The target is the bacterial enzyme 2-amino-4-hydroxy-6-hydroxymethyldihydropteridine pyrophosphokinase.

Target sequence: MPRAAIALGSNLDDRKKNLDEAARLLQTVGEVTNISSWIETDPVGYTDQPKFLNGVAILETELKPWDLMQALLNIEHLMGRDRSGGIPKGPRLIDMDILLYDGEIVQKHDLTIPHPELANRAFVLEPLAQVAGDWVEPKSGSTVRQLLEKLTANIEAAS

Starting minibinder: SARDKRAESYSRDVAIMIEAIDEIEKNFKDKEIRRSAKLGLFLHRNGVSADEIVSFAKEEFKDKDFDAEKFREILEEMSRELHR

The two are predicted to dock like this:
Amino acid sequence: MPRAAIALGSNLDDRKKNLDEAARLLQTVGEVTNISSWIETDPVGYTDQPKFLNGVAILETELKPWDLMQALLNIEHLMGRDRSGGIPKGPRLIDMDILLYDGEIVQKHDLTIPHPELANRAFVLEPLAQVAGDWVEPKSGSTVRQLLEKLTANIEAAS
Amino acid sequence: SARDKRAESYSRDVAIMIEAIDEIEKNFKDKEIRRSAKLGLFLHRNGVSADEIVSFAKEEFKDKDFDAEKFREILEEMSRELHR
């Protein structure tokens, strides 16, 4: 059974309720085997918006990467994804991304796995490390834990 | 407002789907049946008929104690509520 890591984020309305509901709906596209804590984070990009709650769910699924992406978009639409008047990186009722899919590397039109920002986002790596720290990221050969350690060291060196 | 009515509709549909997930878990204890039945909820919402979904599940789980009629009831109730 393929295993996927799904990033979840919300900074609109009742954020915890949104994330909890999204995790429940993910059960229609596979078995949710682990869920990280929800962590509060500052927005990236448009900084005049509410803080996010972010987390990661681990999903065992028979859906192939493209079909999984379509199912996640379907869940986002079911939940009434809010574009906030078209502001890029603005408030999100729910946002879900595929971070990893087993050891696969996918490079297609609208689908890139591993997620291209995985190694650059502490708000992704921290919750992912809670539930799958030993998962090997196939492009770098590093574990999630190692990616988080590298990112943390780079932030400290730059500050 | 039209945005408020859309938001209320989406919230209601989410609640209906979560209720259907809960009914699957309440009525089926086998992990493989639960997983397949929950996928059936997704498929039915996206236009696959209940007859087709139930027929596939009956064949998949013919060697297990699978209550196909209860599964059909859950699918049809979800669909009725989504279209009310």

All structures and binding effects described here are computed predictions, not measurements.

The first round puts histidine in place of the binder's Leu41. Predicted verdict: a greatly impaired binder. Leu41, on the second helix, has no steady target contact, yet the variant cannot be docked with confidence. Lost contacts do not explain this, though a polar ring may disturb the binder's own packing.

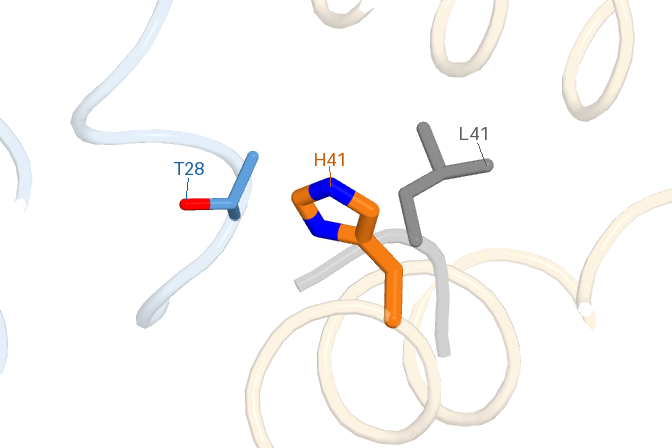
Histidine in place of Leu41 near the target's Thr28, with the old side chain gray, the new one orange and target residues blue. Dashes in these pictures mark polar contacts in a single prediction; some don't hold up in repeat predictions, and the text doesn't count them.

With leucine in place of Asp13 and asparagine in place of Arg45, the variant is predicted to be a worse binder than the template, the best design so far. Position 13 only grazes the target's Leu78 either way. Arg45 hydrogen-bonds to the target's Asn74 and lies against Leu78, whereas the shorter asparagine merely brushes Leu78, making lost reach a plausible cause.

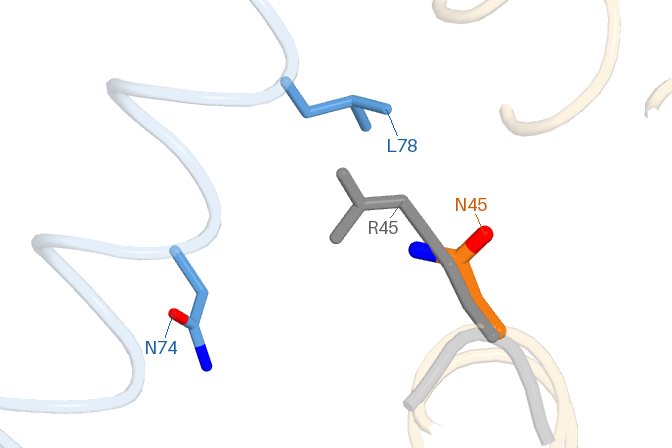
Asparagine in place of Arg45, with the target's Asn74 and Leu78.

Versus the template, a variant with glutamine in place of Arg3 and threonine in place of Glu25 is expected to be much the weaker binder. The original residues, both on the first helix, only skim the target's Asp82 and Gln27, respectively. Such faint contacts do not explain why the variant has no reliable placement.

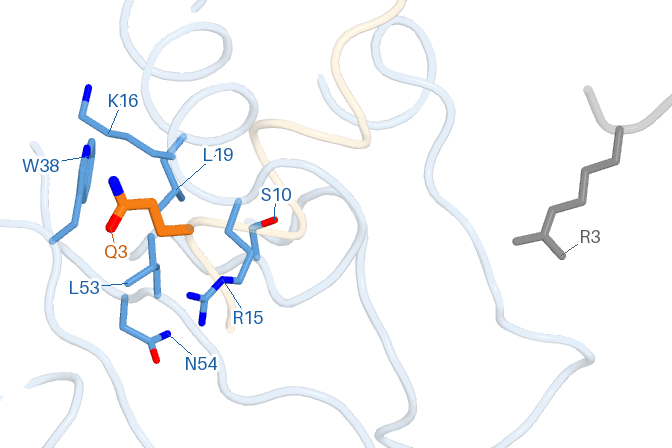
Glutamine in place of Arg3, overlaid on the template's pose, with target residues including Arg15, Lys16 and Trp38.

The sequence containing tyrosine in place of Arg3 is modelled to bind more loosely. Tyrosine lies against the target's Arg83 and hydrogen-bonds to it, but the binder's Met17 loses the target's Leu78. The new peripheral contact may come at the price of a more useful hydrophobic one.

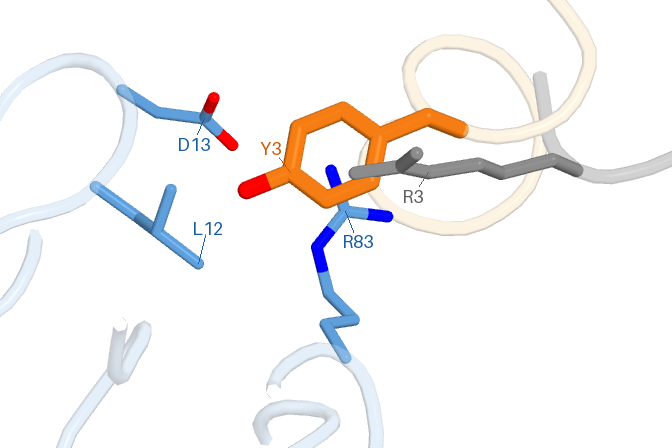
Tyrosine in place of Arg3, with the old binder overlaid on the new pose, beside the target's Leu12, Asp13 and Arg83.

The next substitutions are serine in place of Tyr10 and serine in place of Lys38. Their predicted effect is a far looser hold. Tyr10 covers the target's Met79 and Gly80, while Lys38 rests on the target's Gln27 and hydrogen-bonds to it. With both shortened, no dependable pose emerges, and their shares of the loss cannot be separated.

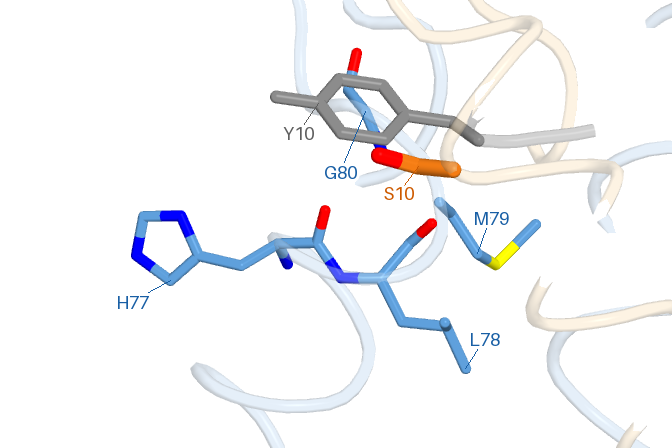
Serine in place of Tyr10, overlaid on the template's pose, with the target's His77 through Gly80.

Valine in place of Ile18 yields a much looser binder in the prediction. Ile18, on the first helix, sits against the target's Glu21 and Arg24. Removing just one carbon leaves the binder's placement uncertain, suggesting that this spot needs to be filled closely.

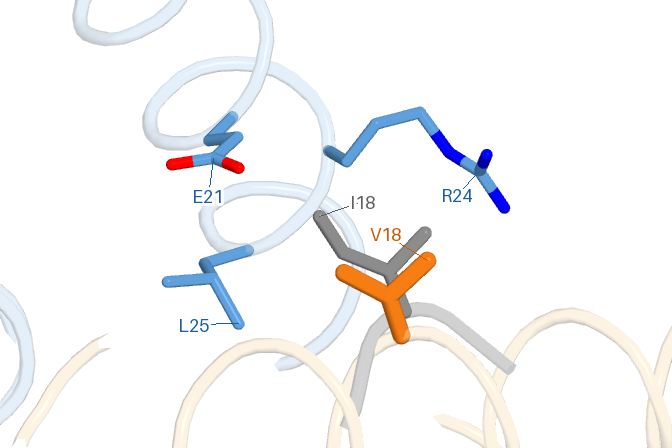
Valine in place of Ile18, with the target's Glu21, Arg24 and Leu25.

For leucine in place of Ile18 together with leucine in place of Asn46, the computed verdict is an improved binder. Leu18 keeps the target's Glu21 and Arg24 and adds Leu25, perhaps because it branches farther from the backbone. Leu46 gives up a hydrogen bond to the target's Asn74 and hardly meets it, so that bond appears dispensable. Both substitutions enter the template.

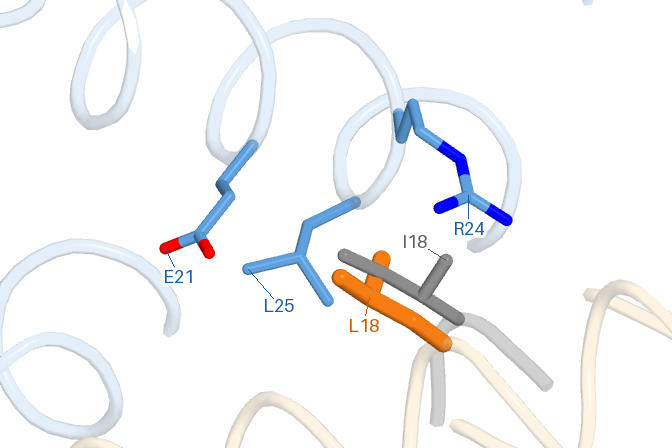
Leucine in place of Ile18, with the target's Glu21, Arg24 and Leu25.

A variant with glutamate in place of Arg6 and arginine in place of Lys31 is predicted to be a better binder than the template. Position 6 has no lasting target contact in either form, and Arg31 retains lysine's salt bridge to the target's Glu31. These unchanged contacts leave the gain unexplained. Both substitutions are kept.

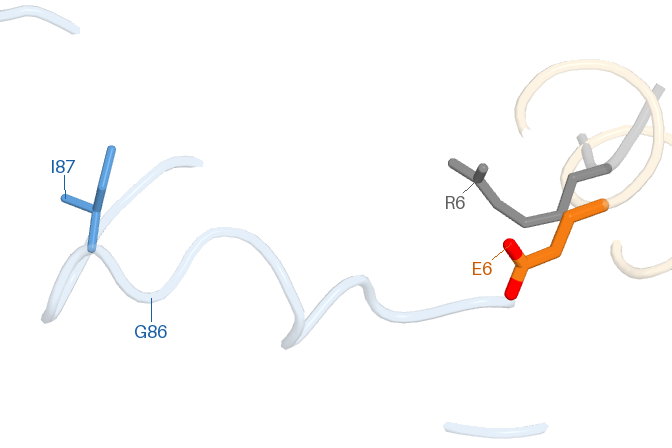
Glutamate in place of Arg6, with the target's Gly86 and Ile87.

Versus the template, the variant with tyrosine in place of Phe42 is expected to be the stronger binder. Either ring, projecting from the second helix, lies across the target's Thr28, Val29, Ala71 and Asn74, but the binder's Leu41 now also meets Thr28. The added hydroxyl shows no hydrogen bond to the target, so the benefit may come from snugger seating. Tyr42 is carried forward.

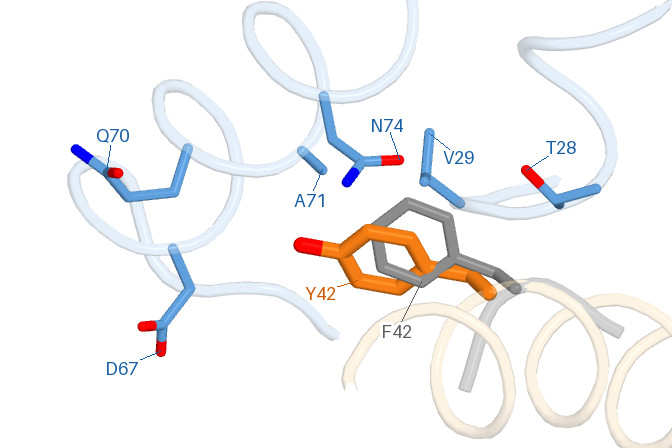
Tyrosine in place of Phe42, with target residues including Thr28, Val29, Ala71 and Asn74.

The sequence containing asparagine in place of Tyr10 and tyrosine in place of Leu39 is modelled to bind more tightly. Asn10 preserves contact with the target's Met79 and Gly80, and its amide adds a hydrogen bond to the backbone of Leu78. Where Leu39 only brushed the target's Thr28, the larger Tyr39 settles against Leu63. Either could help, and both join the template.

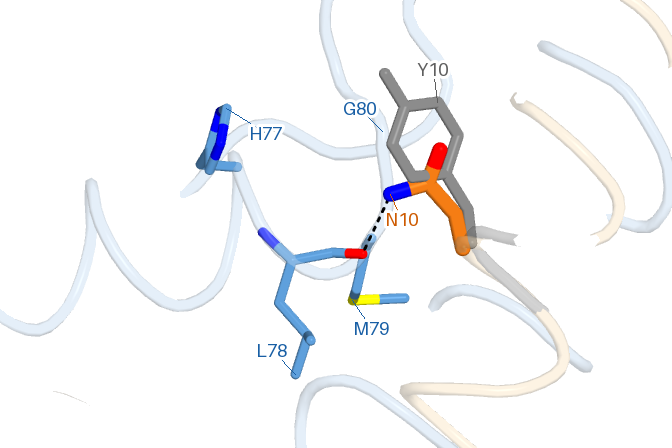
Asparagine in place of Tyr10, with the target's His77 through Gly80.

This round puts tyrosine in place of Leu18 and valine in place of Arg45. The predicted hold is far looser. Tyr18 hydrogen-bonds to the target's backbone at Asp20 and Glu21 but loses Leu25, and Val45 falls away from both Asn74 and Leu78. Elsewhere in the binder, Ile21 and Leu41 lose packing, while Met17 gains some and Tyr39 and Tyr42 form hydrogen bonds. The extra bonds apparently cannot make up for the altered fit.

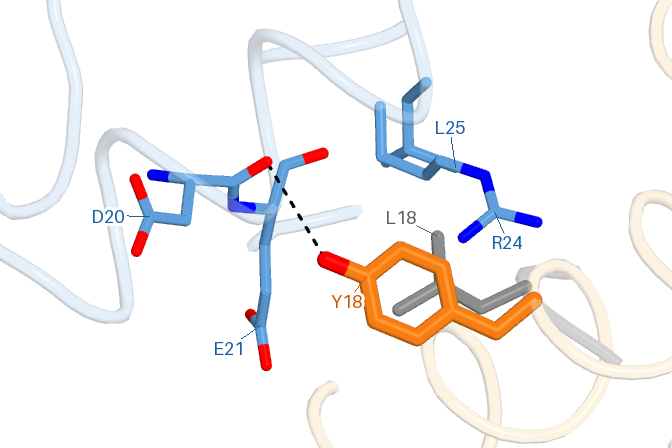
Tyrosine in place of Leu18, with the target's Asp20, Glu21, Arg24 and Leu25.

Tyrosine in place of Arg45, combined with arginine in place of Glu77, yields a binder predicted to be roughly equivalent to the template. Position 77, on the fourth helix, stays clear of the target. Tyr45 still covers the target's Leu78 but drops the hydrogen bond to Asn74. The binder's Tyr42 switches from packing against Asn74 to bonding with it, possibly compensating, while Leu46 gains contact there and Leu41 leaves Thr28. The template is unchanged.

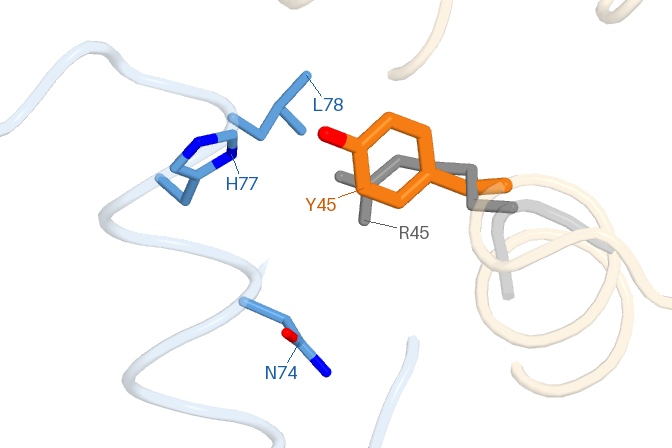
Tyrosine in place of Arg45, with the target's Asn74, His77 and Leu78.

For leucine in place of Lys38, the computed verdict is an essentially equivalent binder. Leucine still leans on the target's Gln27 without lysine's hydrogen bond, suggesting that hydrocarbon contact suffices here. The template retains Lys38.

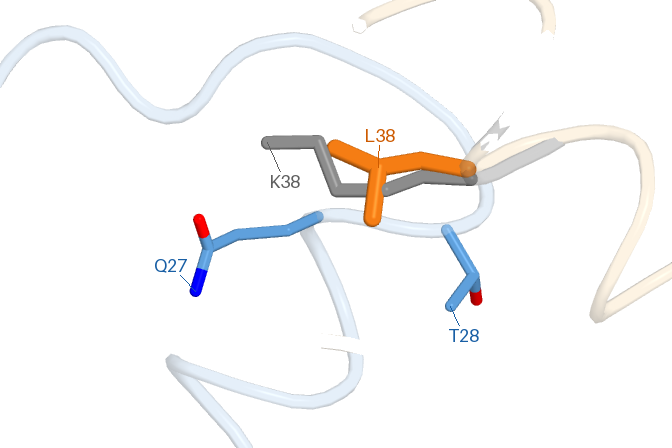
Leucine in place of Lys38, with the target's Gln27 and Thr28.

With asparagine in place of Asp13 and phenylalanine in place of Leu82, the variant is predicted to be about as good a binder as the template. Position 13 still just grazes the target's Leu78. Phe82 reaches Leu78 from the fourth helix, which leucine did not, and the binder's Met17 picks up the target's Leu25. The extra contacts bring no evident benefit, and neither substitution is adopted.

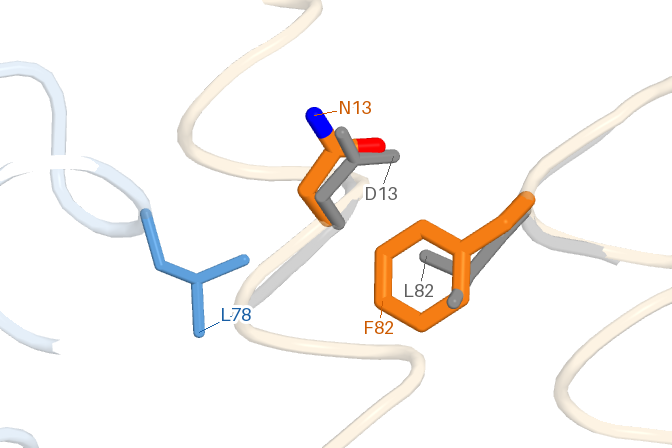
Asparagine in place of Asp13 and phenylalanine in place of Leu82, with the target's Leu78.

Versus the template, a variant with histidine in place of Tyr42 and serine in place of Arg45 is expected to be the weaker binder. The smaller ring keeps the target's Thr28, Val29 and Ala71 but loses Asn74, and serine holds neither Asn74 nor Leu78. Uncovering this stretch of target helix probably accounts for the decline.

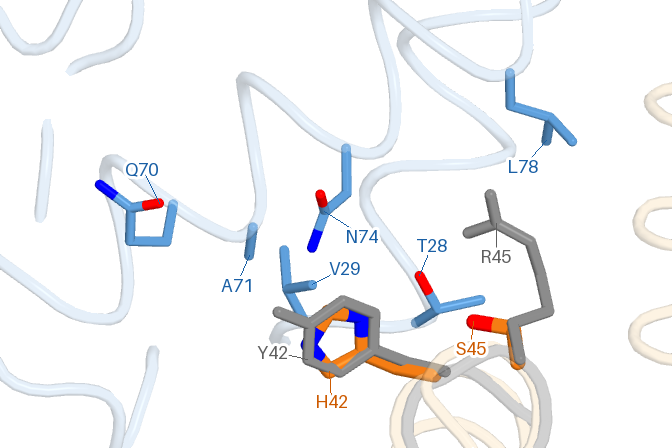
Histidine in place of Tyr42 and serine in place of Arg45, with target residues including Thr28, Ala71, Asn74 and Leu78.

The sequence containing glutamate in place of Tyr42 and leucine in place of Arg45 is modelled to bind far more loosely. Glu42 retains the target's Thr28, Val29 and Ala71 and hydrogen-bonds to Asn74. Leu45 meets Asn74 and Leu78, and the binder's Leu46 also gains Asn74. Contacts thus remain plentiful, but a carboxylate on a largely nonpolar patch may be costly to strip of water.

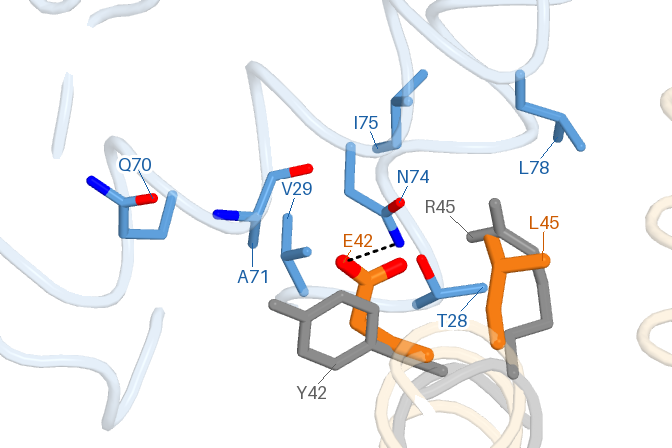
Glutamate in place of Tyr42 and leucine in place of Arg45, with target residues including Val29, Ala71, Asn74 and Leu78.

The best design overall carries Glu6, Asn10, Leu18, Arg31, Tyr39, Tyr42 and Leu46. It is predicted to bind far better than the starting minibinder, with a confidently modelled interface.

Final sequence: SARDKEAESNSRDVAIMLEAIDEIEKNFKDREIRRSAKYGLYLHRLGVSADEIVSFAKEEFKDKDFDAEKFREILEEMSRELHR

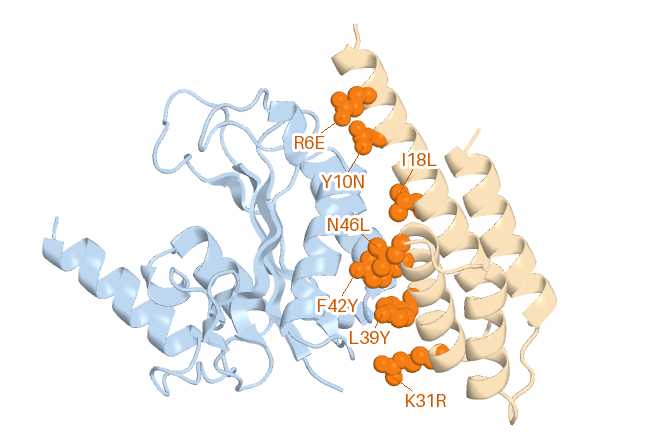
The final complex, with the target pale blue, the binder pale orange and the substituted side chains as orange spheres.

The predictions favor a binder that covers the target's Leu25, Thr28 and Leu78 with closely fitting hydrocarbon. On the binder's first helix, Val14, Met17, Leu18 and Ile21 supply this, with leucine or isoleucine at 18 faring better than valine or the tyrosine-containing variant. Alongside them, Asn10 bonds to the target's backbone and Asp22 pairs with the target's Arg24.

On the second helix, the models favor tyrosine at 42 over the target's Val29 and Ala71, and a large residue at 45, arginine or possibly tyrosine, against Leu78. They also support a positive charge at 31 facing the target's Glu31, lysine or leucine at 38 against Gln27, and possibly tyrosine at 39 against Leu63.

They argue against histidine at 41 and, less certainly because the substitutions came in pairs, against histidine or glutamate at 42, smaller residues at 45, and serines at both 10 and 38. Arg3 is best left alone, and new hydrogen bonds are not expected to pay when they cost central packing.